Antibody Fv variants against the acetolactate synthase 2 small subunit

Target, the acetolactate synthase 2 small subunit from Gammaproteobacteria: MKHQLSIVANNRSAVLERILRVVRHRGFELTAMSMPQVSGSQIQLALSVCGEYPITQLNKQLDKLIDVTDVTVQKAHQDALNAGRAAV

Starting Fv, numbered sequentially along each chain: VH: EVQLVESGGVLVKPGGSLKLSCAASGFTLSNHGMSWVRQTPEKRLEWVATISNKGKATYYTDDVKGRFTVSRDNARNNLFLQMSHLRSEDTGIYYCSRSGVFIELQFWGRGTTLTVSS VL: DIQMTQSPTSLSVSVGETVTITCRISENVGINLAWYQQKEGKSPQLLVYAASNLADGVPSRFSGSGSGTQYSLKINSLQSEDFGNYYCQHYSISSRTFGGGTKVEIK

All structures and binding effects described here came from computer prediction, not from laboratory measurement.

Variant 1. The swaps were heavy N31F + heavy S52T + light N53R. Heavy Asn31 had hydrogen-bonded to target Asn59 and lain against Val73, heavy Ser52 had met target Thr69 and Asp70, and light Asn53 had no lasting contact. The modelled interaction got stronger, and this became the parent sequence. Heavy Phe31 covered the target's helical Ile55, Thr56 and Asn59 and kept a backbone hydrogen bond with Val73. Heavy Thr52 added side-chain contact with target Thr69, while light Arg53 only grazed target Ala87. Extra buried surface probably helped, though this variant alone could not apportion the credit.

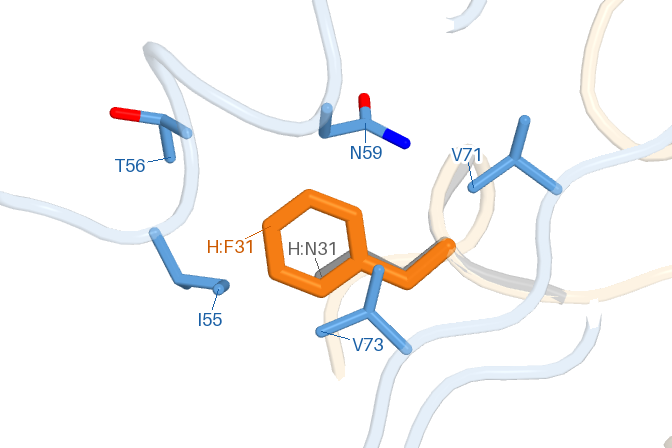
Heavy N31F beside target Ile55, Thr56, Asn59 and Val73, with the old side chain gray, the new one orange and target residues blue. Dashes in these pictures mark polar contacts in a single prediction; the text counts only contacts that most of the models share.

Variant 2. Heavy F31L replaced the CDR-H1 ring that spanned the target's helix and Val73. Predicted affinity was lower. Leucine kept target Thr56, Asn59 and the backbone bond, but no longer rested against Ile55 or Val73. Hydrogen bonds gained elsewhere did not compensate, suggesting that this nonpolar patch needed the reach of the ring.

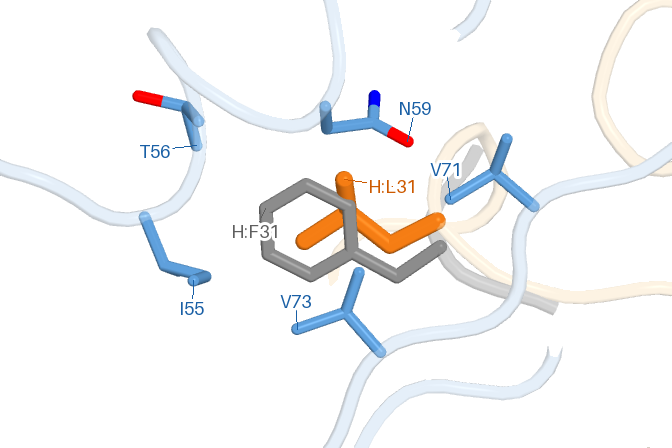
Heavy F31L with target Ile55, Thr56, Asn59 and Val73.

Variant 3. Heavy F31L + heavy R98K + heavy F102L altered the same ring and two CDR-H3 residues: Arg98, which brushed target Gln74, and Phe102, which lay on target Pro36 and Ala46. The calculation disfavored the combination. Heavy Leu31 retained only target Asn59 and the backbone bond, Lys98 had no stable partner, and Leu102 skimmed the surface. Smaller side chains probably covered both patches less well, although F31L had already been unfavorable alone.

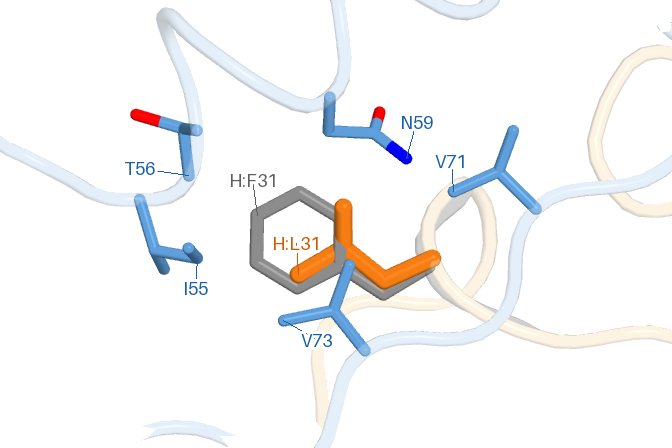
Heavy F31L near target Ile55, Thr56, Asn59 and Val73.

Variant 4. Heavy V101S changed a CDR-H3 residue that sat against the target's strand residues Gln4, Leu5 and Gln74 and hydrogen-bonded through its backbone to Ser6. Predicted affinity was essentially unchanged, and the parent sequence was kept. Serine still touched both glutamines but lost Leu5 and the bond to Ser6. This largely polar surface apparently accepted either small side chain.

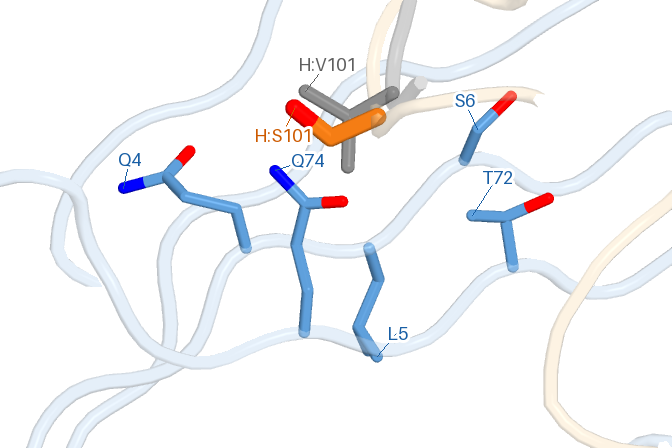
Heavy V101S among target Gln4, Leu5, Ser6 and Gln74.

Variant 5. Heavy F31L + heavy T52I + heavy N53I combined the CDR-H1 swap with two in CDR-H2. Heavy Thr52 had hydrogen-bonded to the backbone of target Thr69, and heavy Asn53 to target Asp63, Asp70 and the backbone of Val71. The modelled interaction got much weaker, and no reliable complex was predicted. Isoleucine side chains cannot form hydrogen bonds, so polar target groups may have been left unsatisfied, on top of the cost of losing heavy Phe31.

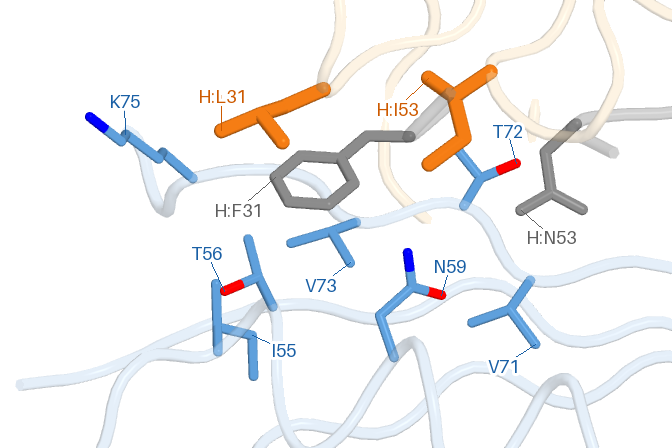
Heavy F31L and heavy N53I with target Ile55, Thr56, Asn59, Val71 and Val73.

Variant 6. The swaps were heavy N53G + heavy G100P + light D56Q. Heavy Asn53 had linked the target's helix and strand, heavy Gly100 had lightly touched target Thr72 and Gln74, and light Asp56 in CDR-L2 had hydrogen-bonded to target His77. The set was computed to be strongly unfavorable, and its placement on the target was uncertain. Loss of the asparagine's bonds, a proline constraining CDR-H3 and removal of the charge beside His77 were all possible causes.

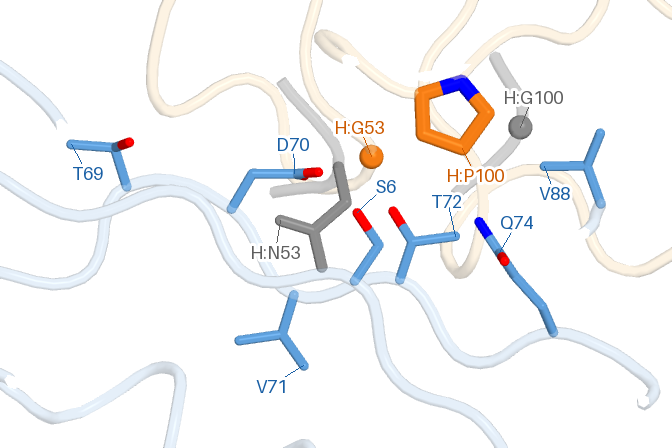
Heavy N53G and heavy G100P with target Asp70, Val71, Thr72 and Gln74.

Variant 7. Light I93H changed the CDR-L3 residue nestled among target Val8, Gln37, Gln42 and Gln44, with a backbone hydrogen bond to Gln37. Predicted affinity fell sharply, and the model could not settle on a bound arrangement. The site probably wanted a nonpolar group against Val8 and the glutamines' carbon chains, where burying histidine's ring nitrogens would be costly.

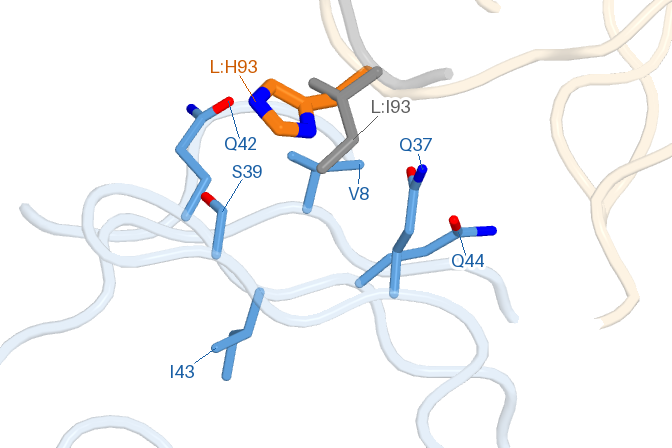
Light I93H among target Val8, Gln37, Gln42 and Gln44.

Variant 8. Heavy I103W enlarged a CDR-H3 residue that rested on target Gln44. It was disfavored by the calculation. Tryptophan additionally reached target Val8, and heavy Val101 picked up target Thr72, but heavy His32 lost its contact with Thr72 and heavy Phe102 came away from target Ala46. The bulky ring seemed to gain surface by displacing its neighbors.

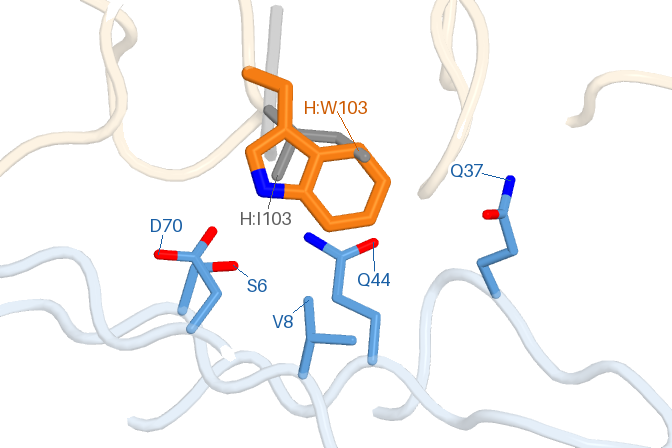
Heavy I103W with target Val8 and Gln44.

Variant 9. Heavy G33P + heavy K56Q + heavy F102Y touched every heavy-chain CDR. Gly33 had sat just beside target Asp70 and Thr72, Lys56 had hydrogen-bonded to the backbone of target Asp63 and Val68, and Phe102 had covered target Pro36 and Ala46. The modelled interaction became far weaker, with no trustworthy structure to inspect. Proline may have crowded the strand, glutamine lacked the charge suited to backbone carbonyls, and tyrosine brought a hydroxyl to a nonpolar patch. Their effects could not be separated.

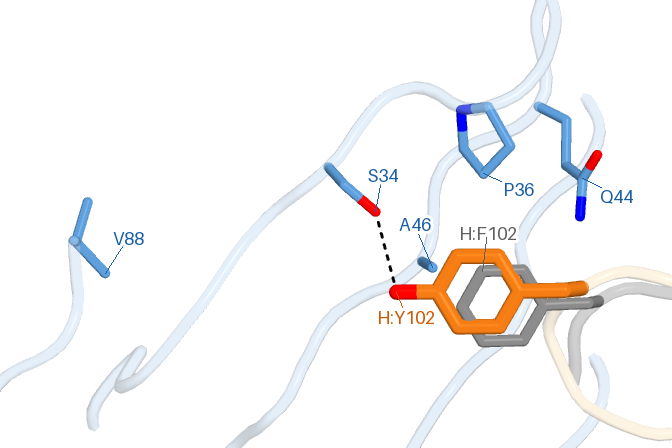
Heavy F102Y near target Ser34, Pro36, Gln44 and Ala46.

Variant 10. Heavy T52S + heavy I103L + light R53N undid two swaps from variant 1, at residues next to target Thr69 and Ala87, and changed the heavy isoleucine on target Gln44. The calculation showed no clear preference, so the parent sequence stayed. Heavy Ser52 kept the bond to the Thr69 backbone, heavy Leu103 still lay on Gln44, and light Asn53 made no regular contact. Unless opposing effects cancelled, heavy Phe31 had supplied most of the gain in variant 1.

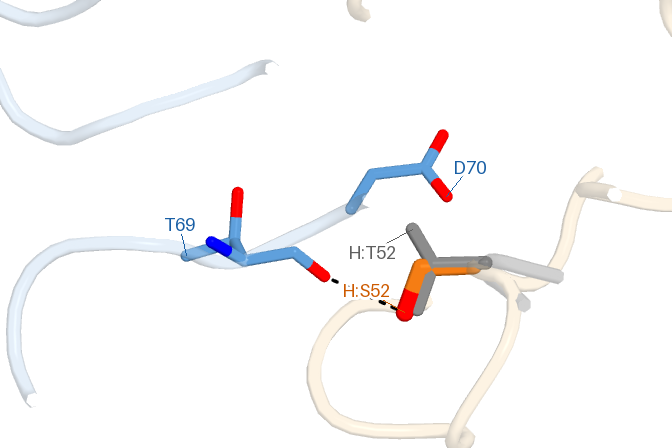
Heavy T52S beside target Thr69 and Asp70.

Variant 11. Light Y91A removed a CDR-L3 ring that had only marginal contact with target Gln37. The swap was computed to be favorable and was carried into the parent sequence. The backbone of light Ala91 now hydrogen-bonded to Gln37. Light Asn32 traded its contacts with target Pro36 and Gln37 for a hydrogen bond to Gln44, light Ile93 reached target Ile43, and heavy Val101 settled against target Ser6. Removing the bulk probably let the surrounding loops fit more closely.

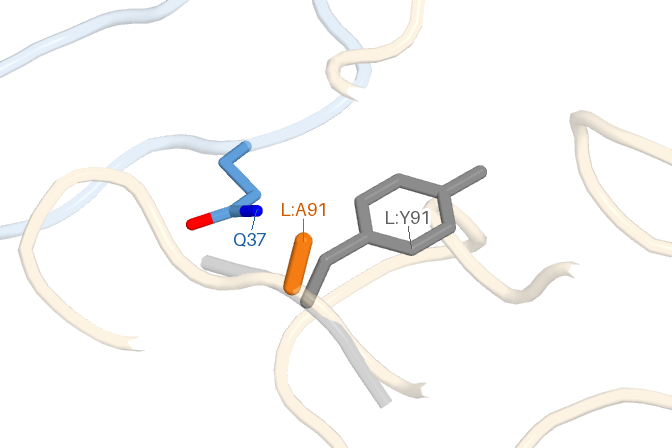
Light Y91A beside target Gln37.

Variant 12. Heavy G33T added a branched side chain in CDR-H1, where glycine had scarcely touched target Asp70 and Thr72. Predicted affinity was much lower. Threonine hydrogen-bonded to both residues, but heavy Thr52 lost its bond and side-chain contact with target Thr69. The new bonds probably came at the price of crowding a tight space and shifting CDR-H2.

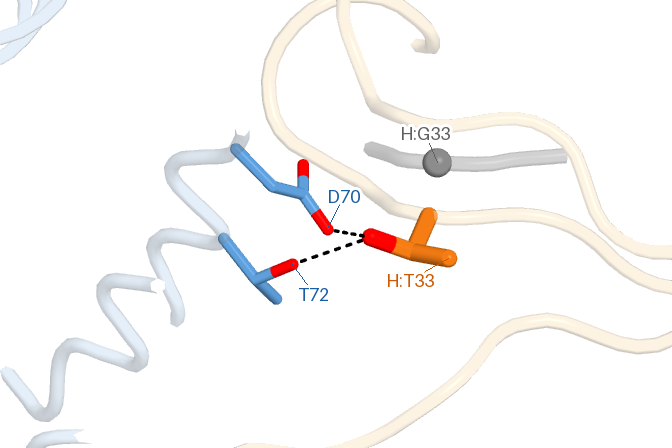
Heavy G33T with target Asp70 and Thr72.

Variant 13. Light I93F replaced the isoleucine lying among target Val8, Gln37, Gln42, Ile43 and Gln44. The modelled interaction strengthened, and the variant became the parent sequence. Phenylalanine kept those neighbors and added target Val38, although the backbone bond to Gln37 was lost. Light Asn32 also regained contact with Gln37. Set against histidine in variant 7, this suggested that the site had room for a ring, provided it was nonpolar.

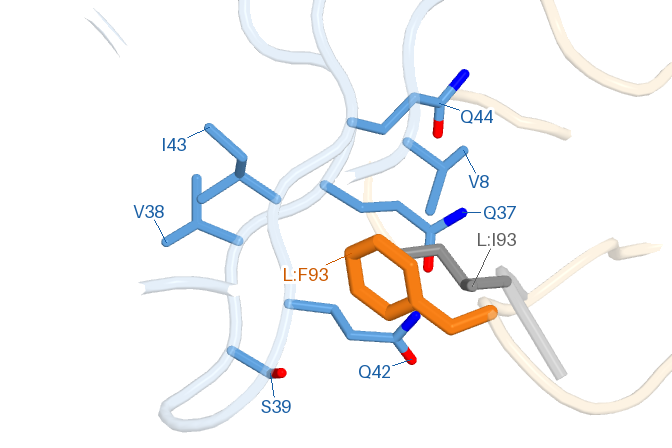
Light I93F among target Val8, Gln37, Val38, Gln42, Ile43 and Gln44.

Variant 14. Heavy T28I changed a CDR-H1 residue with no consistent target contact. Predicted affinity stayed about level, and the swap was not kept. Isoleucine just reached target Thr56, probably burying too little surface at the rim to matter.

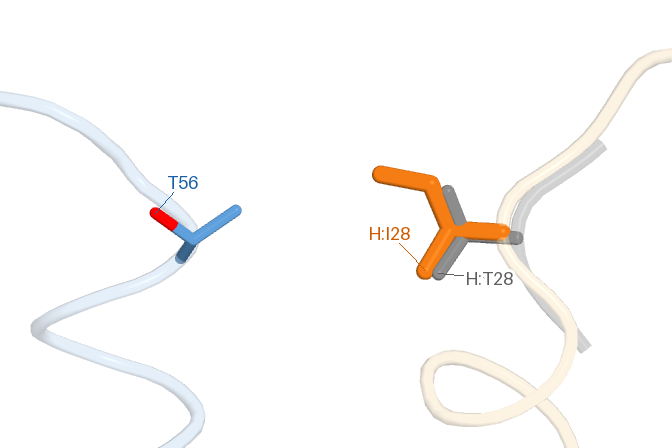
Heavy T28I near target Thr56.

Variant 15. Heavy G33S returned to the glycine beside target Asp70 and Thr72. The calculation neither favored nor disfavored it, and glycine remained. Serine made the same faint contacts without disturbing heavy Thr52. The trouble with threonine therefore seemed to lie in its extra methyl group rather than its hydroxyl.

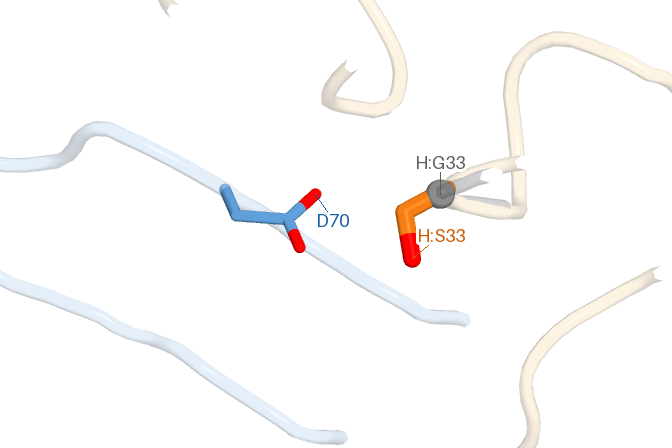
Heavy G33S beside target Asp70.

Variant 16. Light I31V shortened the CDR-L1 residue resting on target Pro36. The modelled interaction was about as strong as before, and the parent sequence was retained. Valine still lay against the proline, so the extra carbon of isoleucine appeared dispensable.

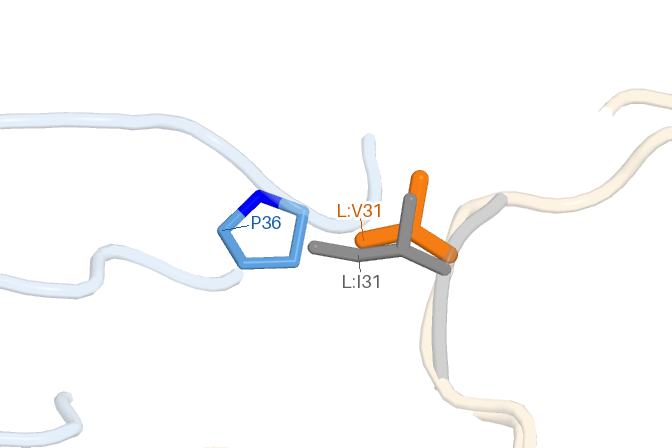
Light I31V with target Pro36.

Variant 17. Heavy F31V + heavy F102H + light S92Q replaced the ring on the target's helix, the ring on target Pro36 and Ala46, and a CDR-L3 serine that brushed target Gln37. The calculation strongly disfavored them. Heavy Val31 lost target Ile55 and Thr56, heavy His102 only grazed target Gln44, and light Ile31 came off Pro36. Light Gln92 remained peripheral. Uncovering both nonpolar patches was the likely cause, though the shares were unknown.

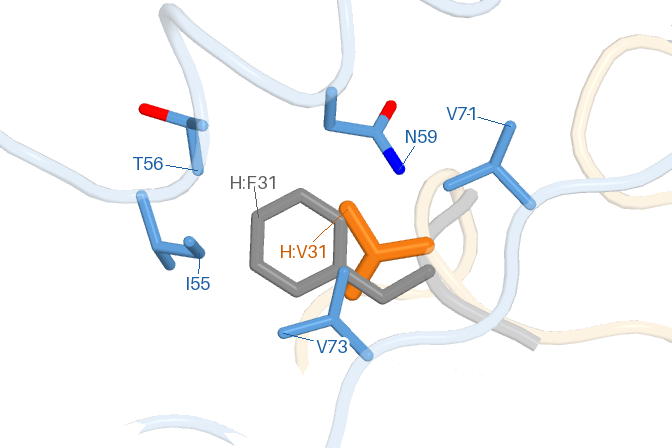
Heavy F31V with target Ile55, Thr56, Asn59 and Val73.

Variant 18. Heavy N53I + heavy K54R + heavy K56I rewrote the tip of CDR-H2. Asn53 had bonded to target Asp63, Asp70 and Val71, Lys54 had formed a salt bridge with Asp63, and Lys56 had bonded to the backbone of target Asp63, Leu65 and Val68. Predicted affinity dropped steeply, and no dependable binding mode emerged. Arginine kept the positive charge, so the isoleucines were the likelier problem, since they removed hydrogen-bond donors facing an oxygen-rich surface.

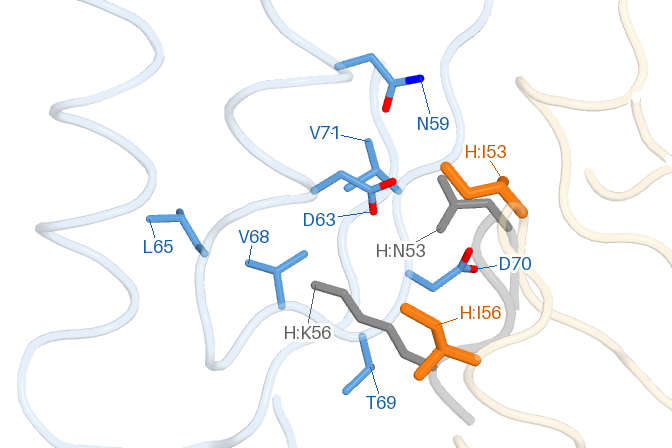
Heavy N53I and heavy K56I with target Asp63, Leu65, Val68, Asp70 and Val71.

The best design overall was variant 13, carrying heavy N31F + heavy S52T + light N53R + light Y91A + light I93F. Its complex was modelled with confidence, and the calculation favored it by a wide margin over the starting Fv.

Final sequence: VH: EVQLVESGGVLVKPGGSLKLSCAASGFTLSFHGMSWVRQTPEKRLEWVATITNKGKATYYTDDVKGRFTVSRDNARNNLFLQMSHLRSEDTGIYYCSRSGVFIELQFWGRGTTLTVSS VL: DIQMTQSPTSLSVSVGETVTITCRISENVGINLAWYQQKEGKSPQLLVYAASRLADGVPSRFSGSGSGTQYSLKINSLQSEDFGNYYCQHASFSSRTFGGGTKVEIK

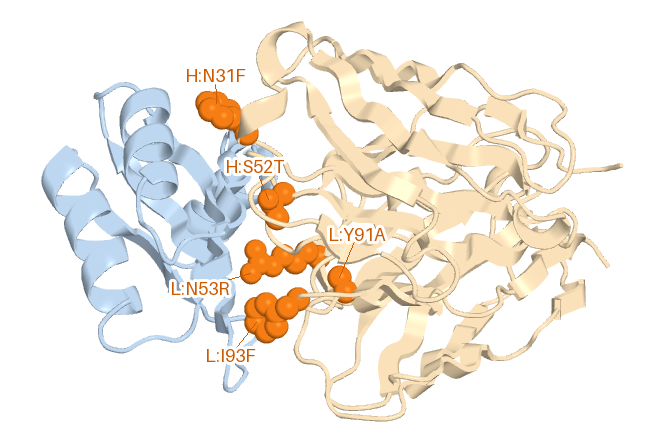
The whole final complex, with the target pale blue, the binder pale orange and side chains that differ from the start as orange spheres.

For this target, the predictions favored phenylalanine at heavy 31, across target Ile55, Thr56, Asn59 and Val73, and at light 93, in the site around target Val8, Val38 and Ile43. Heavy Phe102 on target Pro36 and Ala46 also looked worth keeping, though it was only changed in combinations. The target surface from Asp63 to Val71 appeared to want polar partners: serine or threonine at heavy 52, asparagine at heavy 53 and lysines at heavy 54 and 56. That evidence also came from combined swaps.

Small residues were favored where space seemed tight, with alanine at light 91 and glycine or serine at heavy 33. Heavy 103 suited a medium-sized aliphatic side chain, while the swaps tried at heavy 28, heavy 101 and light 31 made little difference. The predictions argued against smaller aliphatic residues at heavy 31, histidine at light 93, tryptophan at heavy 103, threonine at heavy 33 and stripping hydrogen-bond donors from CDR-H2. New contacts were not enough when a swap disturbed the neighbors already holding the target.